Substitutions in a nanobody against a Caldilineaceae DNA-binding protein

Our target is a DNA-binding protein from a Caldilineaceae bacterium, or possibly one domain of it: MHAKLPIATLTTEEWIVPSQGELEQFFAELASKLISVQQAADASGFQPSHIRNLLVTQRLLGIKLGRDWWTTRDAVEMYVQSERRPGPKTD

Our starting binder is a nanobody, numbered sequentially along its chain: QVQLVETGGGLVQPGGSLRLSCTASGFSFNNRLTTWYRQAPGKQRELVAVILVGLGLTNYTDSVRGRFTISRDNTKNMVYLQMNSLKPEDTAVYYCNVYGGNSWGQGTQVTVSS

In silico complex, binder last:
């Protein structure tokens, strides 16, 4: 499920773009790359609270829109690979 | 009060380059979706480029893809539009705006003419 960007608030009343559909399409392409904290947790195997902490501390690239944090699958993959340790895991 | 100022416009020959700047006062571009628009004489305002600051995600309208680059300098609270290979049809007033902003600046005129 793709992230839902609140596209209706991206226009100004004074400078109405050619159509709402065109605006929604333009921004929807960006939004299709955003994933939620839960989706990032599912993709990484981490708990959602850990993902949120990584976003808040900027260890994981992301953006806060309104009250919610968003990231990308590429950012999650880069983080997981950068934190991978060689050899068997302990404790 | 959010204020946005566009600068960097001018007269340039076809094939030339310009870099537009969007400077903000009263807020930071961090964690903001920032968009460049343009409006040519007799035409409706057109989307040009967008950047989702923080994630480096960008999009462009088809007519400028490959020629224009939207970017941000995190140290200067500025968003840029680098315009290369300019064509007469790029002639317009260029405006920047941000998600959640309520005002527009005066824009900056770009004229591409021999």
């Amino acid at each position: 499920m793709h992230a839902k960007l609140p596209i209706a608030t991206l226009t100004t009343e004074e400078w109405i773009v050619p159509s709402q559909g065109e605006l929604e399409q333009f921004f929807a392409e960006l939004a299709s790359k955003l994933i939620s904290v839960q989706q990032a947790a599912d993709a990484s195997g981490f708990q959602p609270s850990h993902i949120r902490n990584l976003l808040v501390t900027q260890r994981l690239l992301g953006i806060k829109l309104g009250r919610d944090w968003w990231t990308t699958r590429d950012a999650v993959e880069m983080y997981v690979q950068s934190e991978r340790r060689p050899g068997p895991k302990t404790d | 009060q959010v204020q946005l100022v566009e600068t960097g416009g001018g007269l340039v020959q076809p094939g030339g380059s310009l870099r537009l700047s969007c400077t903000a006062s009263g807020f930071s571009f961090n964690n903001r979706l920032t968009t460049w628009y343009r409006q040519a004489p007799g035409k409706q305002r057109e989307l040009v480029a967008v950047i989702l600051v923080g994630l480096g995600l960008t999009n462009y309208t088809d007519s400028v893809r490959g020629r224009f680059t939207i970017s941000r300098d995190n140290t200067k609270n500025m968003v840029y539009l680098q315009m290369n290979s300019l064509k007469p049809e790029d002639t317009a007033v260029y405006y920047c705006n941000v998600y959640g902003g309520n005002s527009w600046g005066q824009g900056t005129q770009v004229t591409v003419s021999s």

However plausible they seem, all the structures and binding effects here are computed, not measured.

We begin with p.Val50Phe in the binder's CDR2 and p.Tyr99Thr in CDR3. Val50 rests on the target's Phe26 and Phe27, and Tyr99 on its Thr9 and Leu10. With this pair on the binder, predicted binding goes down, so the starting design remains our baseline, the best so far. The variant has no reliable pose. A new ring may crowd the phenylalanines, or threonine may be too short.

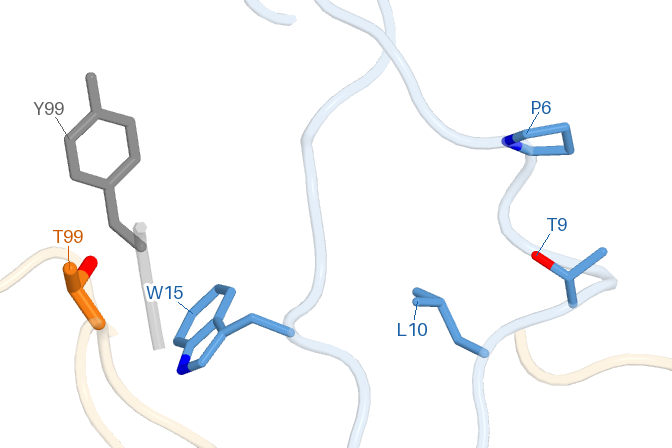
Here is p.Tyr99Thr near the target's Thr9, Leu10 and Trp15, with the old side chain gray, the new one orange and target residues blue. The close-ups each come from a single predicted structure, whose polar contacts are dashed; a bond that most other predictions lack is treated as absent in the text.

Now consider p.Leu33Ile in CDR1 and p.Leu52Arg in CDR2. Leu33 touches the target's Leu10 and Phe27, and Leu52 its Leu34 and Ile63. Together they tend to worsen predicted binding, and the baseline stays. Placement is uncertain, though a charge among greasy side chains could be costly, as could isoleucine's different branching.

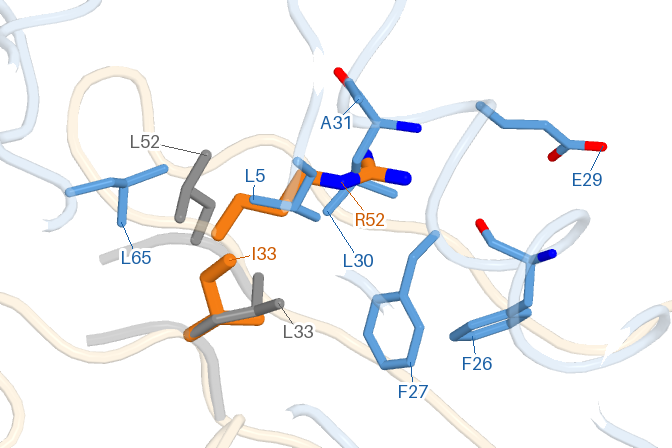
The p.Leu33Ile and p.Leu52Arg variant is laid onto the earlier pose, near the target's Phe27, Leu30 and Leu65.

The next round combines p.Leu33Gly with p.Val53Gly in CDR2. Leu33 again starts against the target's Leu10 and Phe27, while Val53 only grazes its Ile63. The predicted consequence is weakened binding, and we keep neither. No trustworthy pose emerges. Glycines would remove hydrophobic surface and might loosen both loops.

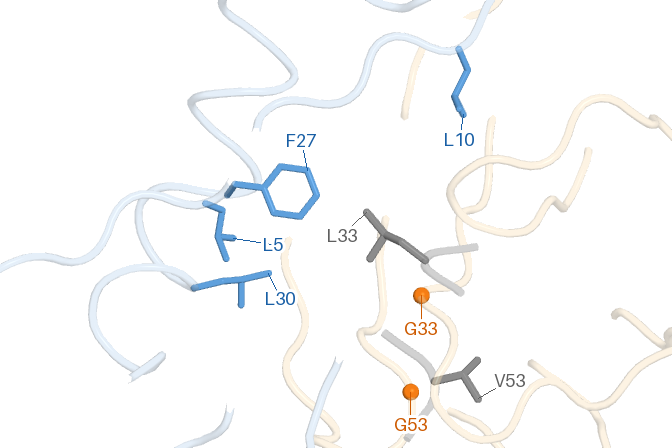
We see p.Leu33Gly and p.Val53Gly with the target's Leu10, Phe27 and Leu30.

Then come p.Asn31Thr in CDR1 and p.Leu52Ala. Asn31 leans on the target's Ile63, and Leu52 on both Leu34 and Ile63. By prediction, this variant should bind more tightly than the baseline, and so replaces it. Thr31 meets the target's Gln58 and Trp69 and forms a backbone-to-backbone hydrogen bond with Lys64, while Ala52 keeps Ile63. A smaller residue at 52 may let CDR1 settle against the target's strand, but we cannot divide the credit.

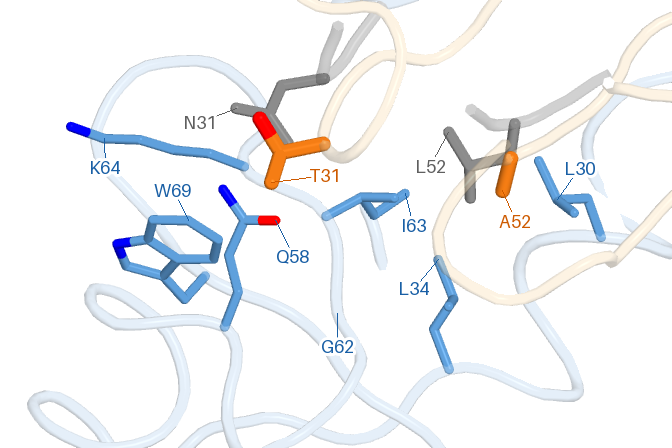
These are p.Asn31Thr and p.Leu52Ala beside the target's Gln58, Ile63, Lys64 and Trp69.

We turn to p.Leu57Val in CDR2, where leucine now lies against Leu30 and Lys33 on a target helix. For this substitution, predicted binding is lower, and the baseline holds. The variant cannot be placed with confidence. Valine's shorter reach may matter in this version of the loop.

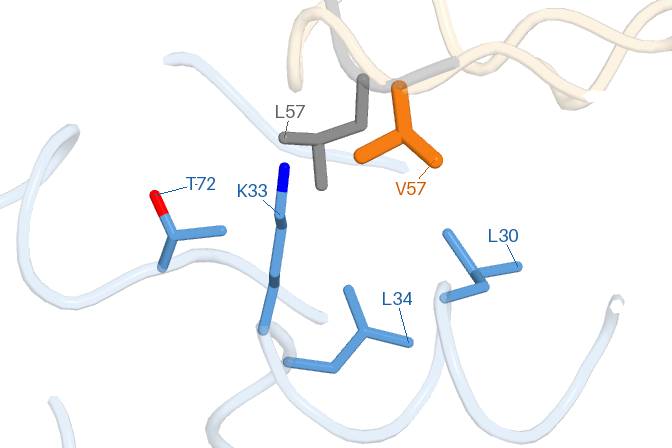
This is p.Leu57Val near the target's Leu30, Lys33 and Leu34.

Next are p.Thr31Ser and, in CDR2, p.Asn59Met. Thr31 has its new contacts with the target's Gln58, Lys64 and Trp69. Asn59 sits on the target's Phe26 and hydrogen-bonds to its backbone. With both on the binder, computed binding falls, and we set them aside. The pose is unresolved, but serine lacks a methyl group for packing, and methionine cannot reproduce an amide's hydrogen bonding.

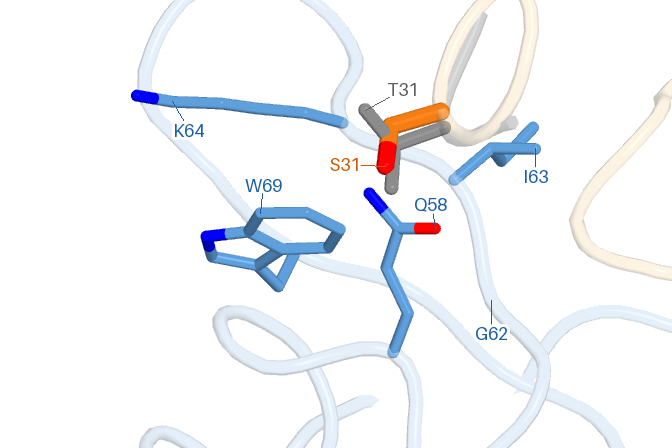
Here p.Thr31Ser appears with the target's Gln58, Lys64 and Trp69.

Consider p.Gly54Ala in CDR2 together with p.Leu57Val again. Gly54 brushes the target's Leu61, Gly62 and Ile63, and Leu57 touches its Leu30 and Lys33. The pair tends to improve predicted binding and becomes the baseline. Both positions keep their partners, while the binder's Val50 gains the target's Leu30, and its Arg65 forms a salt bridge with the target's Glu29. Since Val57 alone fared worse, Ala54 appears to make the difference, perhaps by stiffening the loop.

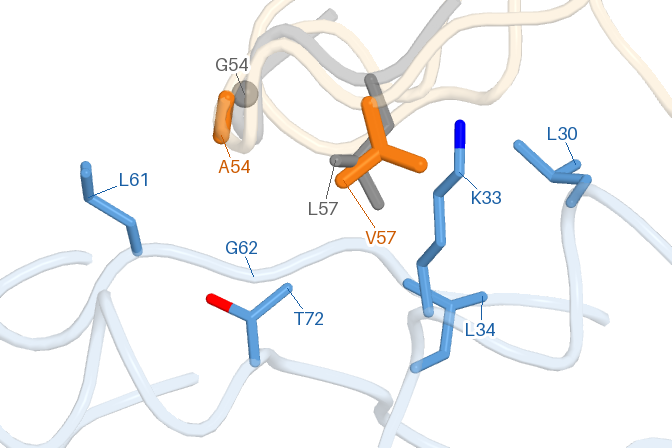
We see p.Gly54Ala and p.Leu57Val with the target's Leu30, Lys33, Leu61 and Gly62.

Now we try p.Val50Trp with p.Asn59Tyr. Val50 contacts the target's Phe26 and Leu30, while Asn59 rests on Phe26 and hydrogen-bonds to its backbone and to Glu29. The predicted consequence is greatly weakened binding, so the baseline stands. There is no dependable pose. These large rings may not fit together against the helix, and the amide is gone.

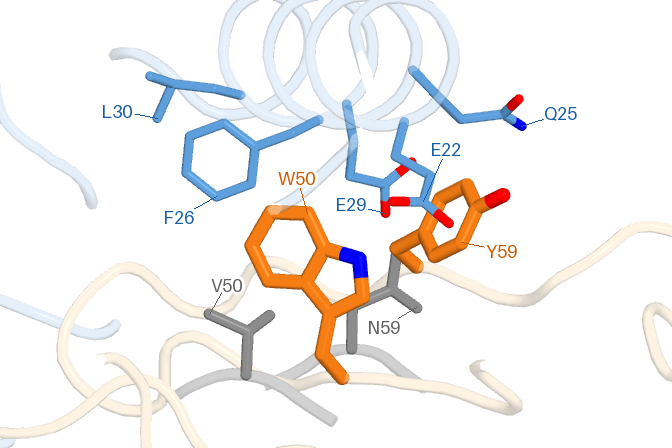
These are p.Val50Trp and p.Asn59Tyr near the target's Phe26, Glu29 and Leu30.

At the same site, p.Val50Ala trims the side chain touching the target's Phe26 and Leu30. This variant should, in the model, bind more tightly than the baseline, and we carry it forward. Ala50 retains Phe26, and the binder's Asn59 now reaches Leu30. A small residue probably lets the helix sit closer, which would also fit the setbacks in both rounds that put a ring here.

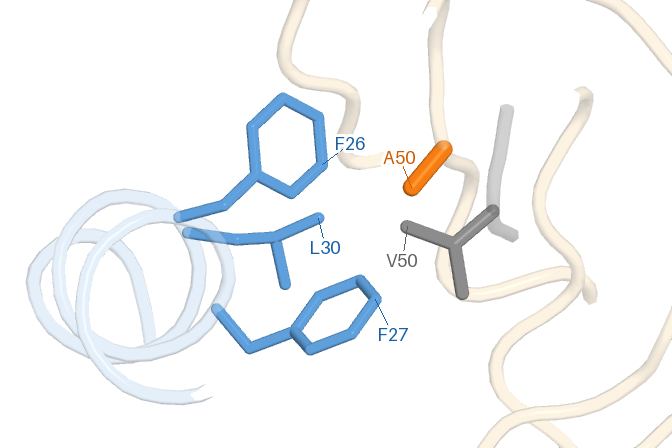
This is p.Val50Ala facing the target's Phe26, Phe27 and Leu30.

We move along CDR2 to p.Leu55Arg. Leu55 nestles among the target's Leu61, Gly62, Ile63, Thr71 and Thr72. For this substitution, predicted binding is much lower, and leucine stays. No convincing pose is found, plausibly because this uncharged patch offers little to compensate for burying a charge.

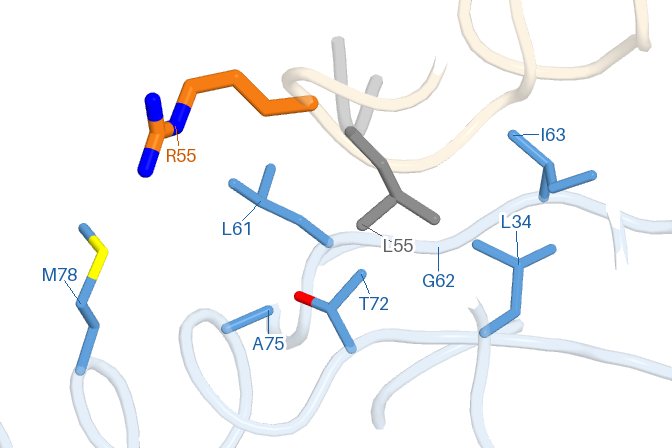
The p.Leu55Arg variant is laid onto the earlier pose, among the target's Leu61, Gly62, Ile63 and Thr72.

Back in CDR1, p.Arg32Gln changes a residue that only skims the target's Ile63. With it on the binder, predicted binding goes down, so we keep arginine. Gln32 skims Ile63 too, and the binder's framework residues Leu47 and Trp104 even gain contact with the target's Phe27 and Trp15, respectively. These contacts do not explain the loss.

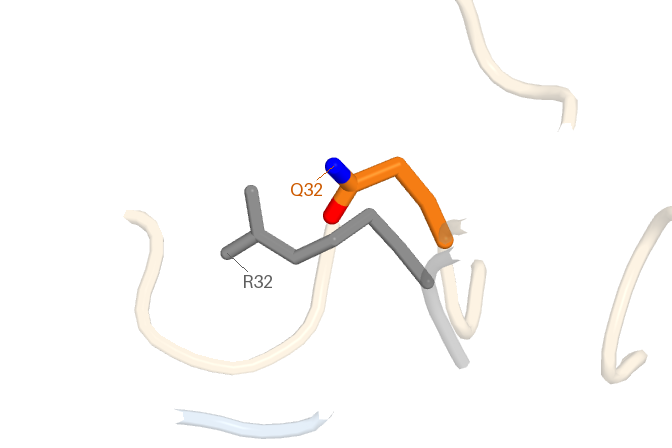
Here is p.Arg32Gln, with no target residue near enough to draw.

Consider also p.Asn30Tyr and p.Leu33Phe, both in CDR1. Asn30 hydrogen-bonds to the target's Gln58, and Leu33 now lies against its Leu30 and Leu65. Together they tend to worsen predicted binding sharply, and both are dropped. Tyr30 touches Gln58 without the hydrogen bond, Phe33 trades Leu65 for Ile63, and the binder's Asn59 leans onto the target's Glu29. The lost bond, the added bulk or both may be responsible.

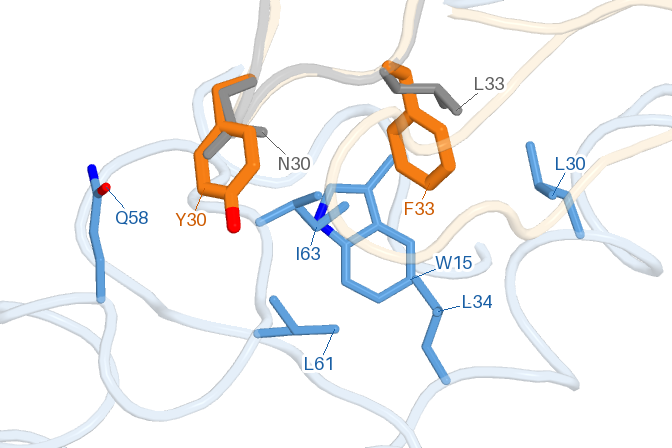
For p.Asn30Tyr and p.Leu33Phe, the old binder is laid onto the new pose, near the target's Leu30, Gln58 and Ile63.

Another round pairs p.Ala54Gly with p.Tyr99Glu. Ala54 lightly touches the target's Leu61, Gly62 and Ile63, and Tyr99 now just reaches its Leu65. The computed consequence is weakened binding, leaving the baseline in place. Glu99 rests on Leu65 and hydrogen-bonds to the backbone of the target's Gly66, and the binder's Leu33 gains Ile63, but Gly54 grazes only Leu61. Renewed loop flexibility or the cost of desolvating glutamate may outweigh those gains.

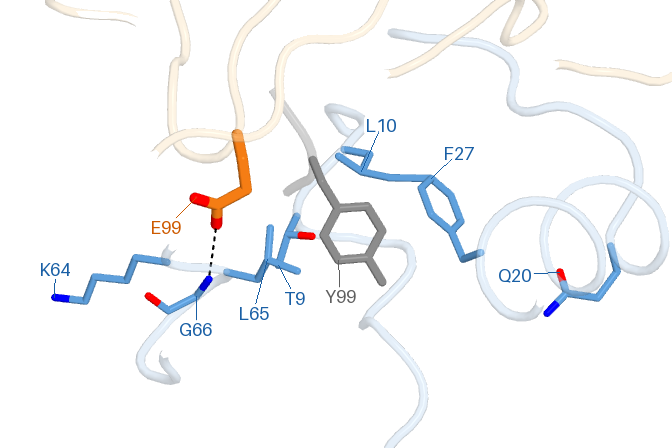
We see p.Tyr99Glu with the target's Lys64, Leu65 and Gly66.

Next we take p.Asn59Leu with p.Tyr99Phe. Asn59 touches the target's Phe26 and Leu30 and hydrogen-bonds to Glu29 and the Phe26 backbone, while Tyr99 grazes its Leu65. This variant is expected to bind far less tightly than the baseline and is not kept. Its placement is unreliable. Leucine matches asparagine roughly in size but cannot make those bonds, although the missing hydroxyl at 99 could matter too.

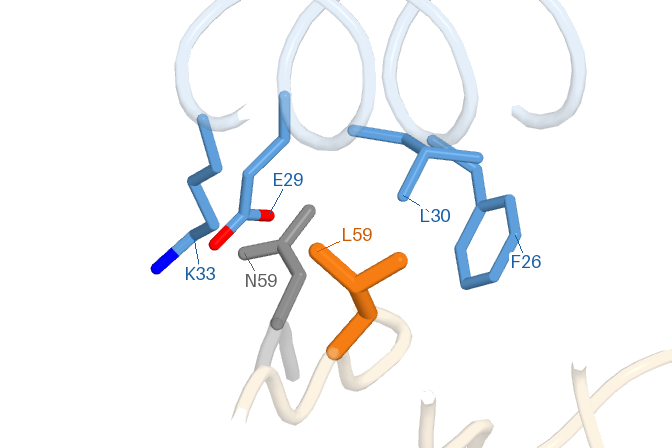
This is p.Asn59Leu beside the target's Phe26, Glu29 and Leu30.

We then combine p.Leu55Gln with p.Tyr99Phe. Leu55 occupies the target patch around Leu61, Ile63 and Thr72, and Tyr99 is at the edge of the target's Leu65. For this pair, predicted binding is much lower, and the baseline is unchanged. Again no pose can be trusted. Glutamine, like arginine, may be too polar for the patch, but Phe99 is never tested alone.

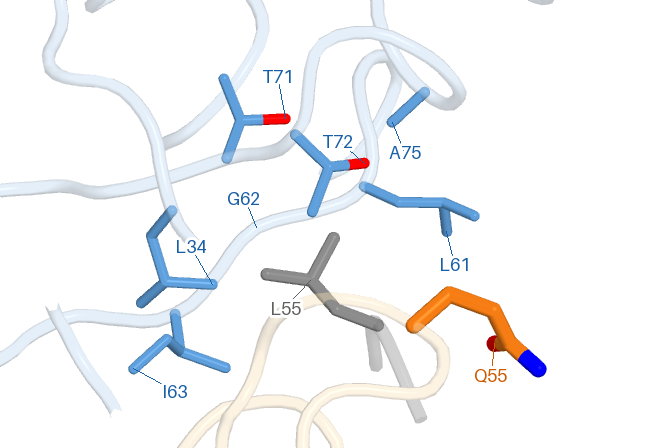
The p.Leu55Gln variant is laid onto the earlier pose, near the target's Leu61, Ile63 and Thr72.

Now take p.Val57Trp, where valine contacts the target's Lys33 and Leu34. With it on the binder, predicted binding goes up, and we have a new baseline. Trp57 spreads across the target's Phe26, Phe27 and Leu30 and hydrogen-bonds to Glu29. The binder's Tyr99 also gains the target's Gly66. In exchange, the binder's Asn59 loses Leu30 and its bond to Glu29, its Leu55 loses Thr71, and its Arg32 approaches the target's similarly positive Lys64. Indole offers both a broad hydrophobic face and a hydrogen-bond donor, which probably outweighs these costs.

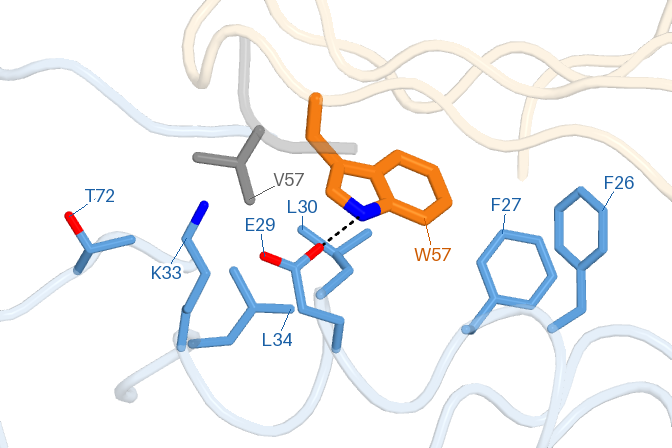
Here p.Val57Trp appears with the target's Phe26, Phe27, Glu29 and Leu30.

That gives our best design, carrying p.Asn31Thr, p.Val50Ala, p.Leu52Ala, p.Gly54Ala and p.Leu57Trp. It has a confidently modelled interface and is predicted to bind far better than the start: QVQLVETGGGLVQPGGSLRLSCTASGFSFNTRLTTWYRQAPGKQRELVAAIAVALGWTNYTDSVRGRFTISRDNTKNMVYLQMNSLKPEDTAVYYCNVYGGNSWGQGTQVTVSS

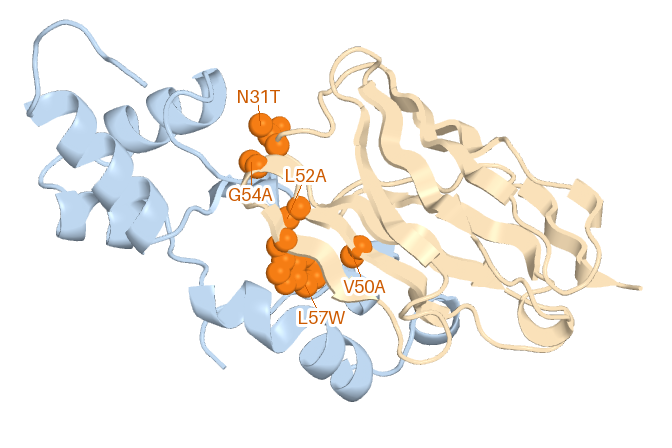
The whole final complex shows the target pale blue, the binder pale orange and the changed side chains as orange spheres.

So what does this target want? On its helical face around Phe26, Phe27 and Leu30, the predictions favor hydrophobic cover from the binder's Leu33, Leu47 and Trp57, with a small alanine at 50. They favor hydrogen bonds alongside, from Trp57 to the target's Glu29 and from Asn59 to its Phe26 backbone.

Around the target's Gln58, Ile63 and Lys64, they favor the binder's Asn30 and Thr31 for hydrogen bonding, Leu55 for hydrophobic packing, and alanines at 52 and 54. They also favor keeping Arg32, for unclear reasons, and Tyr99, which covers the target's Leu10, Leu65 and Gly66.

The predictions discourage charge at binder position 55 and, more tentatively because the substitutions came in pairs, rings at 50, arginine at 52, glutamine at 55, and replacing Leu33 or Asn59.